Designing a minibinder against a STAS/SEC14 domain protein

A tryptophan on a target helix is the landmark of this site, beside a strip of oily side chains bordered by charged ones. The target is a STAS/SEC14 domain-containing protein from Alphaproteobacteria, possibly one domain of it. All structures and binding effects here come from computation, not experiment.

Target: MDADCAYRHCVGAIHGSVTLAVQRDMLWISVTKEAAGEDLLECFRHALASGHLATKMPTLVDLSSFTGNVDWQAIDQIRQLAPWGTGKGPRSRVAYVSRDSFFRFMLKIVEVLFPMTSHRQFDDQAHALEWLGEQR

Starting binder: MSKRAKQLVEALKLFAKELKKRYPDMTPEELQEIIVKIIKDGEEDFPGEILDRIVDEVKEELDKILE

In silico complex, binder last:
């Protein structure tokens, strides 16, 4: 475990997993293969109970290995768990790493569901991290 | 209908419910215009026939939501 990692939780199996980590005041989410939306929801519930999540936390969502279906019911339940992005200061940023052009389309919908945060898709992690670093 | 199209329909239904909750005075025409803009932005990713079917399925759900 990285010495700077405040929290890490992984849910899933060989057919797909969700890893959620809080490191250097940043939220890292990795979703692989055909991970179920209920595994993502479990990760968020566990992380909220841990006390390590903040509402203005810059977030990287690594979808580069995700081949499953978006579970919009799980996303809606996550939306209801906490007022993500609220509080004083500029809007926090959520970067999505994926080369899948369909997901760019889905982000229009995500922006309505999570209006207190900025959402953007990137082809690679380096550009995503650069954009997230612009958040002060 | 493809998996991608079904996921888009599911997402748009949730979108419509959230917009109606947030803006209860929104007319059916205003909501439809927003949905068409989202679908049109995706035109590069779907054949026109698929987009038309998505609009039809979402319109049926919109009628239920706005009823």
């Amino acid at each position: 475990m990285d010495a700077d990692c405040a929290y890490r939780h992984c849910v899933g199996a060989i057919h797909g997993s969700v890893t959620l980590a809080v490191q250097r005041d940043m939220l890292w989410i990795s979703v692989t293969k055909e991970a179920a939306g209920e595994d993502l929801l479990e990760c968020f519930r566990h992380a909220l109970a841990s006390g390590h999540l903040a509402t203005k936390m810059p977030t990287l969502v690594d979808l580069s290995s995700f081949t499953g279906n978006v579970d919009w019911q799980a996303i809606d339940q996550i939306r209801q768990l906490a007022p993500w992005g609220t509080g004083k200061g500029p809007r926090s940023r959520v970067a999505y790493v994926s080369r899948d052009s369909f997901f760019r389309f889905m982000l229009k919908i995500v922006e309505v569901l999570f209006p207190m945060t900025s959402h953007r898709q990137f082809d690679d992690q380096a550009h995503a991290l650069e954009w997230l670093g612009e958040q002060r | 209908m493809s998996k991608r199209a079904k996921q888009l329909v599911e997402a748009l239904k949730l979108f419509a419910k959230e917009l109606k909750k947030r803006y209860p005075d929104m007319t059916p025409e205003e909501l439809q215009e927003i949905i068409v803009k989202i679908i049109k932005d995706g035109e590069e990713d779907f054949p026109g026939e698929i987009l038309d079917r998505i609009v039809d399925e979402v319109k049926e759900e919109l009628d239920k939501i706005l009823e």

Residues numbered up to 67 belong to the binder, and all higher numbers mentioned belong to the target. Each trial is compared with the incumbent, the best design so far.

Q: Glu18, on the binder's first helix, forms a salt bridge with the target's Arg79 and rests against Leu113. Glu18→Ala: keep or toss?

A: Toss; predicted binding worsens. No reliable pose emerges, but alanine has neither the charge nor the reach to pair with Arg79, which probably explains the loss.

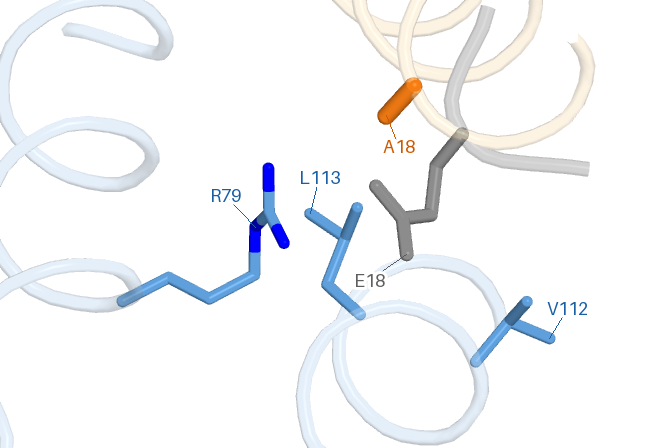
Glu18→Ala near Arg79, Val112 and Leu113, with the old side chain gray, the new one orange and target residues blue. These views use one predicted model apiece and draw its polar contacts as dashes; the text goes by what most predictions agree on, which may be fewer bonds.

Q: Leu8, also on the first helix, lies against Phe105 and Met106. True or false: Leu8→Tyr makes a weaker binder.

A: True, it is predicted to be weaker. Its placement is uncertain; a rigid ring with a polar tip may fit poorly in this oily spot.

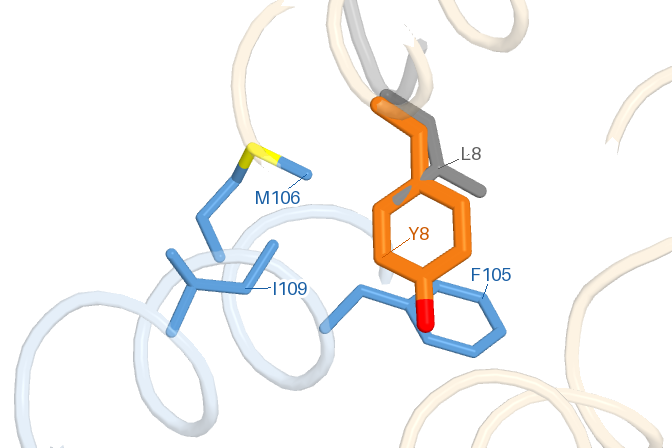
Leu8→Tyr near Phe105, Met106 and Ile109.

Q: Gln7 hydrogen-bonds to Asn69 and the Val70 backbone, and touches both residues and Phe102. Its own backbone bonds to Trp72. Would binding be better or worse after Gln7→Asn?

A: Better, in the model, and this becomes the incumbent. Asn7 gives up the Asn69 and Phe102 contacts, keeps both backbone bonds and adds another hydrogen bond to Trp72. The shorter amide seems better placed between the target's loop and its tryptophan.

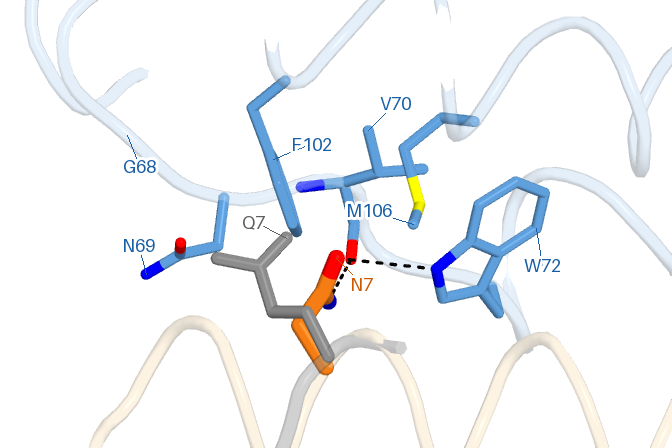
Gln7→Asn near Asn69, Val70, Trp72 and Phe102.

Q: Ala11 meets Trp72 and Ile109, Leu14 meets Asp76 and Leu113, and Glu43, on the second helix, has no lasting contact. Which way does binding move with Ala11→Gly + Leu14→Val + Glu43→Pro?

A: Neither way, by prediction, so the incumbent stays. Gly11 only grazes its neighbors, Val14 retains just Leu113, and Pro43 reaches Ser101 and Phe105. Asn7 trades its added Trp72 bond for contact with Asn69. Gains and losses may cancel.

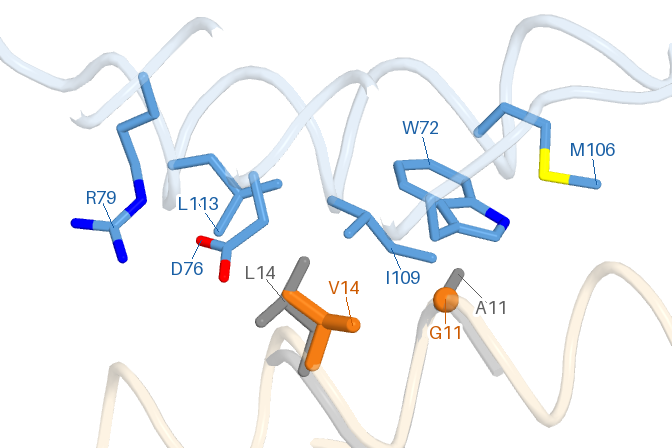
Leu14→Val and Ala11→Gly near Trp72, Asp76, Ile109 and Leu113.

Q: Lys21, late in the first helix, has no consistent target partner. Can Lys21→Gln be regarded as beneficial?

A: No, it is computed to be inconsequential and is not adopted. Glutamine finds no partner either, which likely explains the indifference.

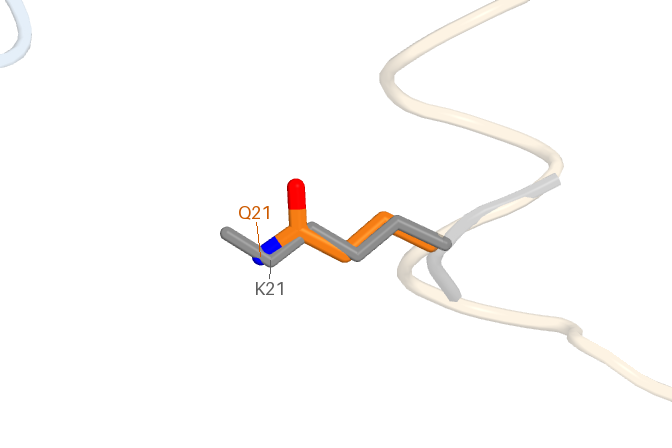
Lys21→Gln, with no target residue close enough to draw.

Q: Asp41, on the second helix, makes a salt bridge with Lys108. Asp41→Gln: keep or toss?

A: Either would do; predicted binding is about the same, and aspartate stays. Gln41 hydrogen-bonds to Lys108, suggesting that a neutral polar partner can stand in for a charged one.

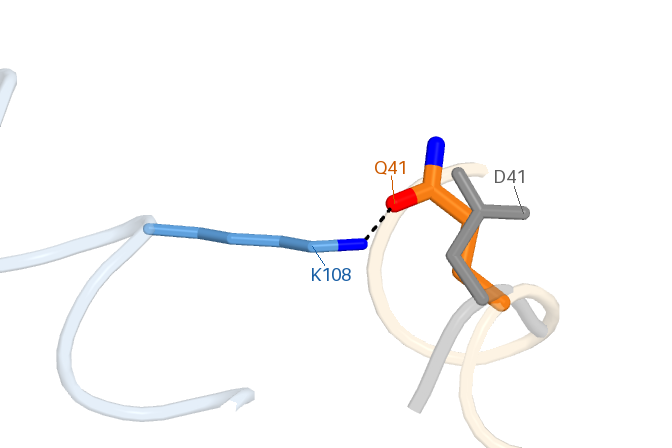
Asp41→Gln beside Lys108.

Q: Ala11 sits against Trp72 and Ile109. True or false: Ala11→Lys weakens binding.

A: True, it is predicted to be far weaker. The model cannot settle on a pose. Lysine probably forces both length and charge into a tight, greasy space.

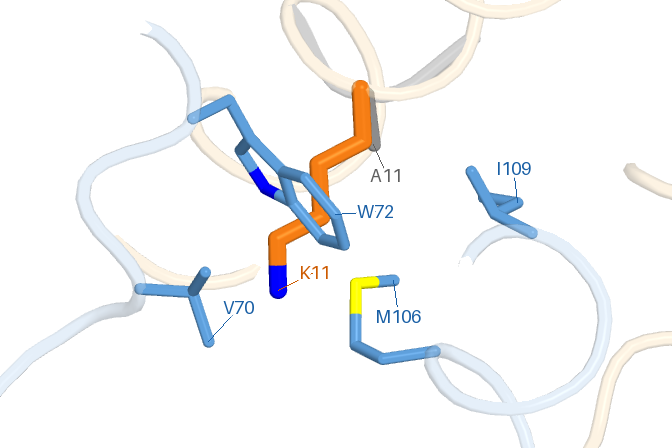
Ala11→Lys laid onto the incumbent's pose, near Trp72, Met106 and Ile109.

Q: With the same alanine facing Trp72 and Ile109, would binding be better or worse after Ala11→Ile?

A: Worse, the calculation suggests, with no dependable pose. Isoleucine is uncharged and oily, so size itself appears to be a problem here.

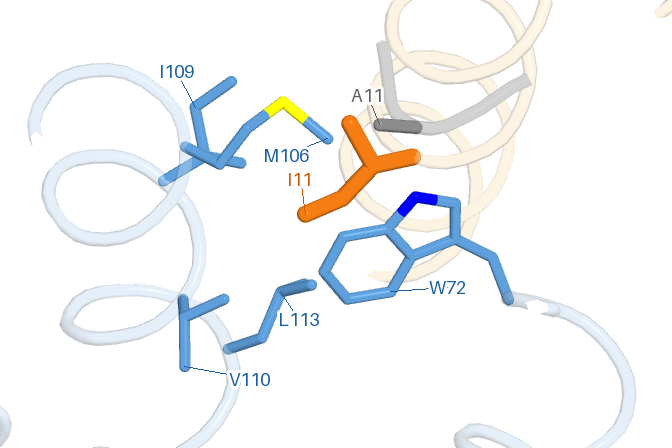
Ala11→Ile near Trp72, Met106, Ile109 and Leu113.

Q: Again at the contact with Trp72 and Ile109, in which direction does Ala11→Arg move binding?

A: Sharply downward, by prediction. The arrangement is unresolved, but the result fits a cramped position where charge adds to the cost of bulk.

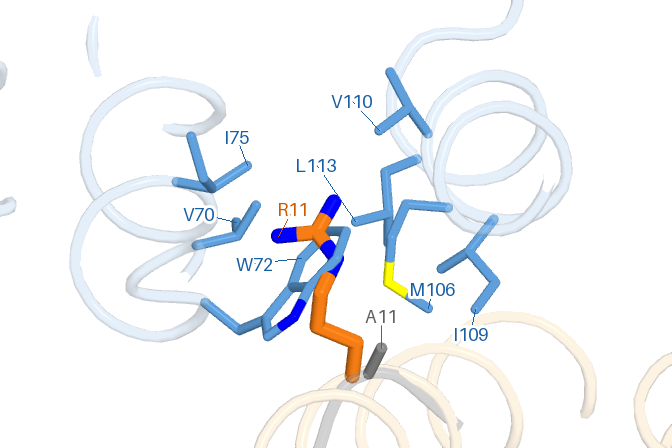
Ala11→Arg laid onto the incumbent's pose, near Trp72, Ile75 and Ile109.

Q: Asn7 bonds to Val70 and Trp72, Ala11 touches Trp72 and Ile109, and Phe15 covers Ile109 and Val112. Is Asn7→Trp + Ala11→Met + Phe15→Gln beneficial?

A: No, it is predicted to be highly detrimental, and no trustworthy pose results. Losing the amide, crowding position 11 and replacing an oily ring with a polar group could each contribute.

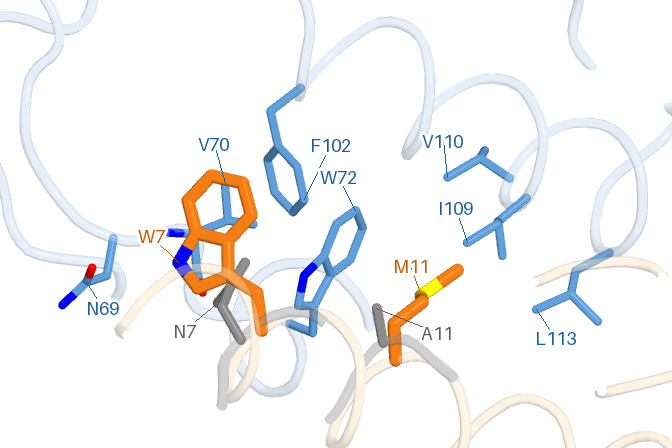
Asn7→Trp and Ala11→Met near Val70, Trp72 and Ile109.

Q: Leu12 contacts Ile109, Leu14 contacts Asp76 and Leu113, and the loop residue Phe46 contacts Phe102 and Phe105. Leu12→Met + Leu14→Ser + Phe46→Trp: keep or toss?

A: Toss; computed binding is much worse. The binder's position is unclear. Three hydrophobic contacts change together, so none can be blamed alone, though serine offers little surface to cover Leu113.

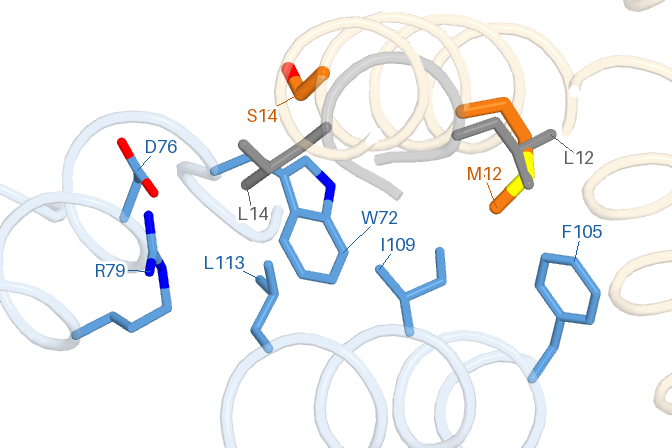
Leu14→Ser and Leu12→Met near Trp72, Asp76, Ile109 and Leu113.

Q: Arg22, at the end of the first helix, hydrogen-bonds to the Val112 backbone and leans on Pro115. True or false: Arg22→Tyr makes a weaker binder.

A: True, according to the model. Tyr22 holds no steady contact, and like charges draw together: Glu18 near Asp76, and Lys21 near Arg79. Arginine's backbone bond may help position this end of the helix.

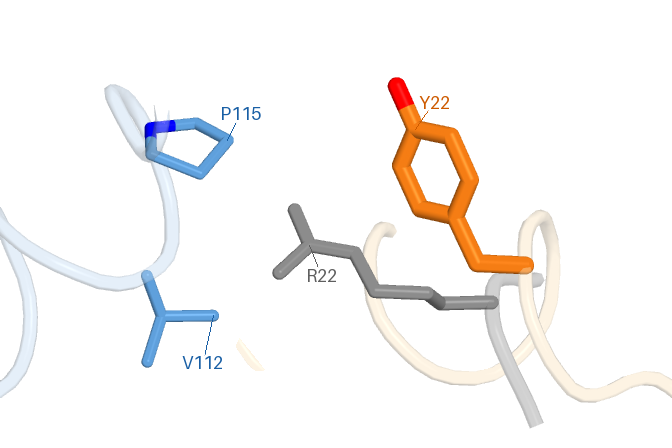
Arg22→Tyr near Val112 and Pro115.

Q: Val9 has no regular target contact, Ala11 touches Trp72 and Ile109, and Asp45, on the second helix, just brushes Ser101. Would binding be better or worse after Val9→Ile + Ala11→Gly + Asp45→Phe?

A: Far better, by prediction, and all three enter the new incumbent. Ile9 stays clear of the target and Gly11 skims Trp72 and Ile109, while Phe45 nestles against Ser101, Phe102 and Phe105. Covering two aromatic rings with a third is a plausible source of the gain, but no substitution here is tested alone.

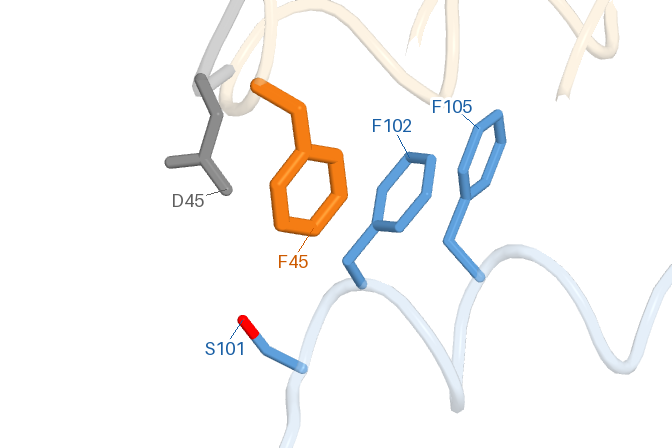
Asp45→Phe near Ser101, Phe102 and Phe105.

Q: Lys3 grazes Asn69, Leu14 now touches Trp72, Asp76 and Leu113, and Arg22 holds Val112 and Pro115. Which way does binding move with Lys3→Glu + Leu14→Val + Arg22→Met?

A: Downward: modelled binding deteriorates. Glu3 still grazes Asn69, but Val14 keeps only Asp76, Met22 scarcely reaches Val112, and Asn7 loses a bond to Trp72. Several thinned contacts may share the cost.

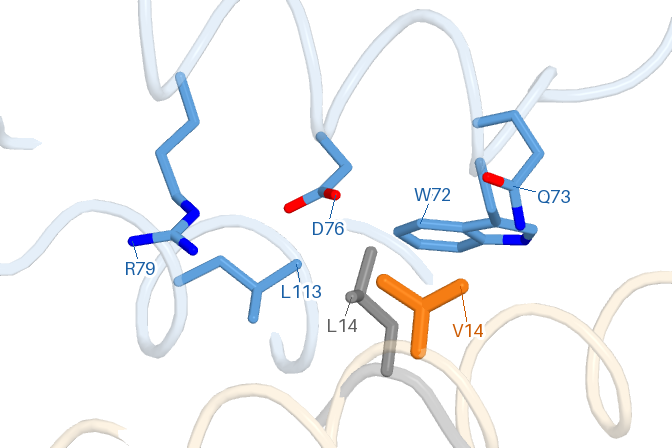
Leu14→Val near Trp72, Asp76 and Leu113.

Q: Lys3 lightly touches Asn69, Lys6 has no stable partner, and Asp41 pairs with Lys108 while now lying against Phe105. Is Lys3→Glu + Lys6→Asn + Asp41→Gln beneficial?

A: No, the predicted effect is negligible, and the incumbent stands. Glu3 and Asn6 remain peripheral, while Gln41 keeps Phe105 and hydrogen-bonds to Lys108. Apparently little that matters has changed.

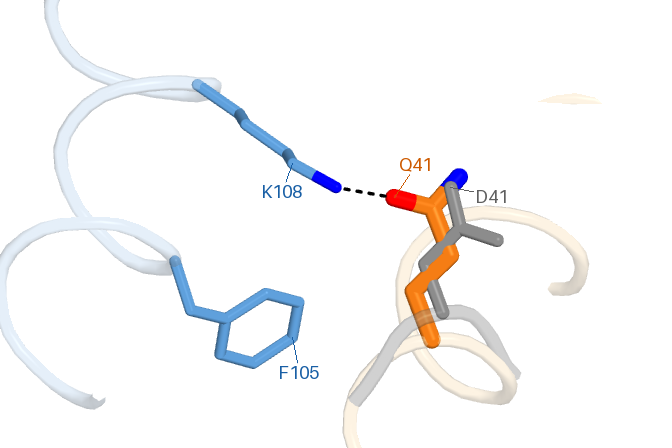
Asp41→Gln near Phe105 and Lys108.

Q: Arg22 still bonds to the Val112 backbone and touches Pro115. Arg22→Phe: keep or toss?

A: Toss; predicted binding falls steeply. Phe22 retains Pro115 but cannot donate the hydrogen bond, and Lys21 again approaches the like-charged Arg79. Nonpolar contact alone seems a poor replacement.

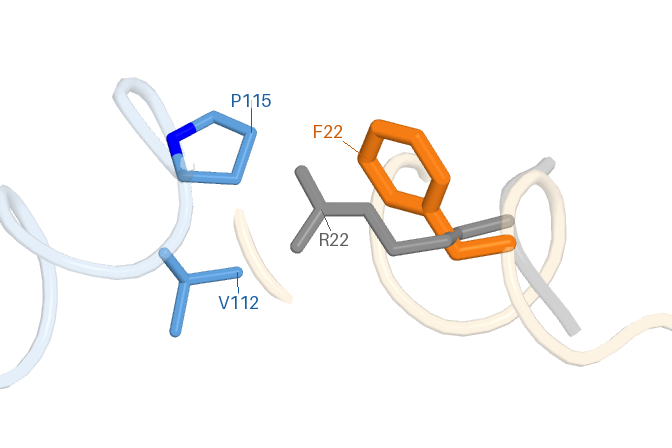
Arg22→Phe near Val112 and Pro115.

Q: True or false: Arg22→Met, at that same contact with Val112 and Pro115, weakens binding.

A: True, it is expected to be weaker. Met22 makes only glancing contact with Pro115. A flexible chain does not suffice, again pointing to arginine's hydrogen-bonding tip.

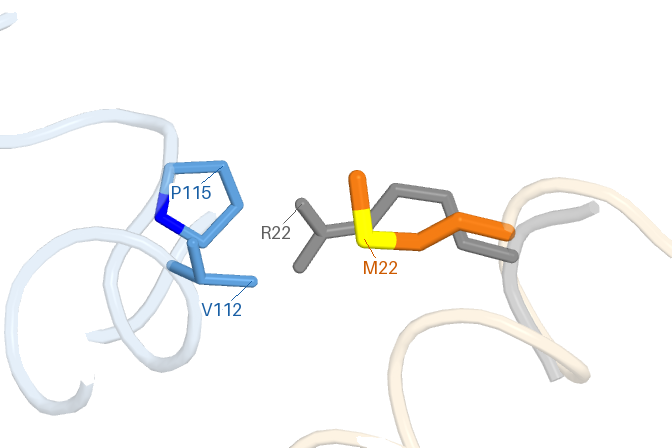
Arg22→Met near Val112 and Pro115.

Q: Leu8 meets Phe105 and Met106, Arg22 meets Val112 and Pro115, and Glu44 skims Ser101. Would binding be better or worse after Leu8→Phe + Arg22→Met + Glu44→Asp?

A: Much worse, in the model. Phe8 adds Ile109 to its contacts and Glu18 gains Val112, but Met22 hardly reaches its partners and Asp44 loses Ser101. Met22 is unfavorable alone; the contacts do not clearly explain the larger drop.

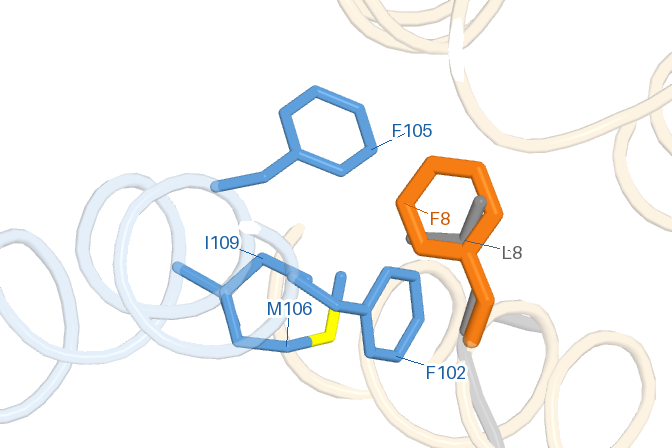
Leu8→Phe near Phe102, Phe105, Met106 and Ile109.

Q: Asp41 touches Phe105 and forms its salt bridge with Lys108. In which direction does Asp41→Gln alone move this incumbent's binding?

A: No directional change is predicted, and aspartate stays. Gln41 lies against both residues and hydrogen-bonds to Lys108, so the charge again looks dispensable.

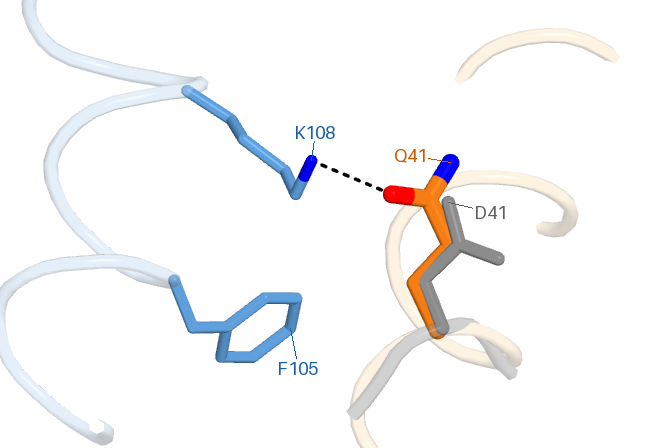
Asp41→Gln near Phe105 and Lys108.

The best design overall carries Gln7→Asn + Val9→Ile + Ala11→Gly + Asp45→Phe. It is predicted to bind far better than the start, with a confidently modelled interface.

Final binder: MSKRAKNLIEGLKLFAKELKKRYPDMTPEELQEIIVKIIKDGEEFFPGEILDRIVDEVKEELDKILE

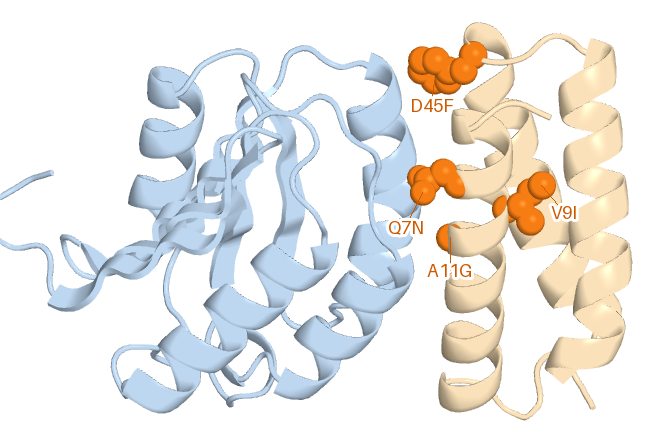
The final complex, with the target pale blue, the binder pale orange and side chains that differ from the start as orange spheres.

The predictions favor a hydrophobic center held by well-placed polar contacts. On the binder's first helix, Leu8, Leu12, Leu14 and Phe15 cover the target's Trp72, Phe105, Met106, Ile109, Val112 and Leu113, while position 11 calls for alanine or glycine. Ile38, Phe45 and Phe46 cover the patch around Phe102 and Phe105, though the benefit of Phe45 is inferred from a combined change.

Around that center, the models prefer asparagine at 7 for Val70 and Trp72, glutamate at 18 for Arg79, and arginine at 22 for the Val112 backbone. Arg4 pairs with Asp100 but goes untested, and either aspartate or glutamine at 41 serves Lys108. They disfavor bulk or positive charge at 11, tyrosine at 8, alanine at 18, and aromatic or methionine side chains at 22.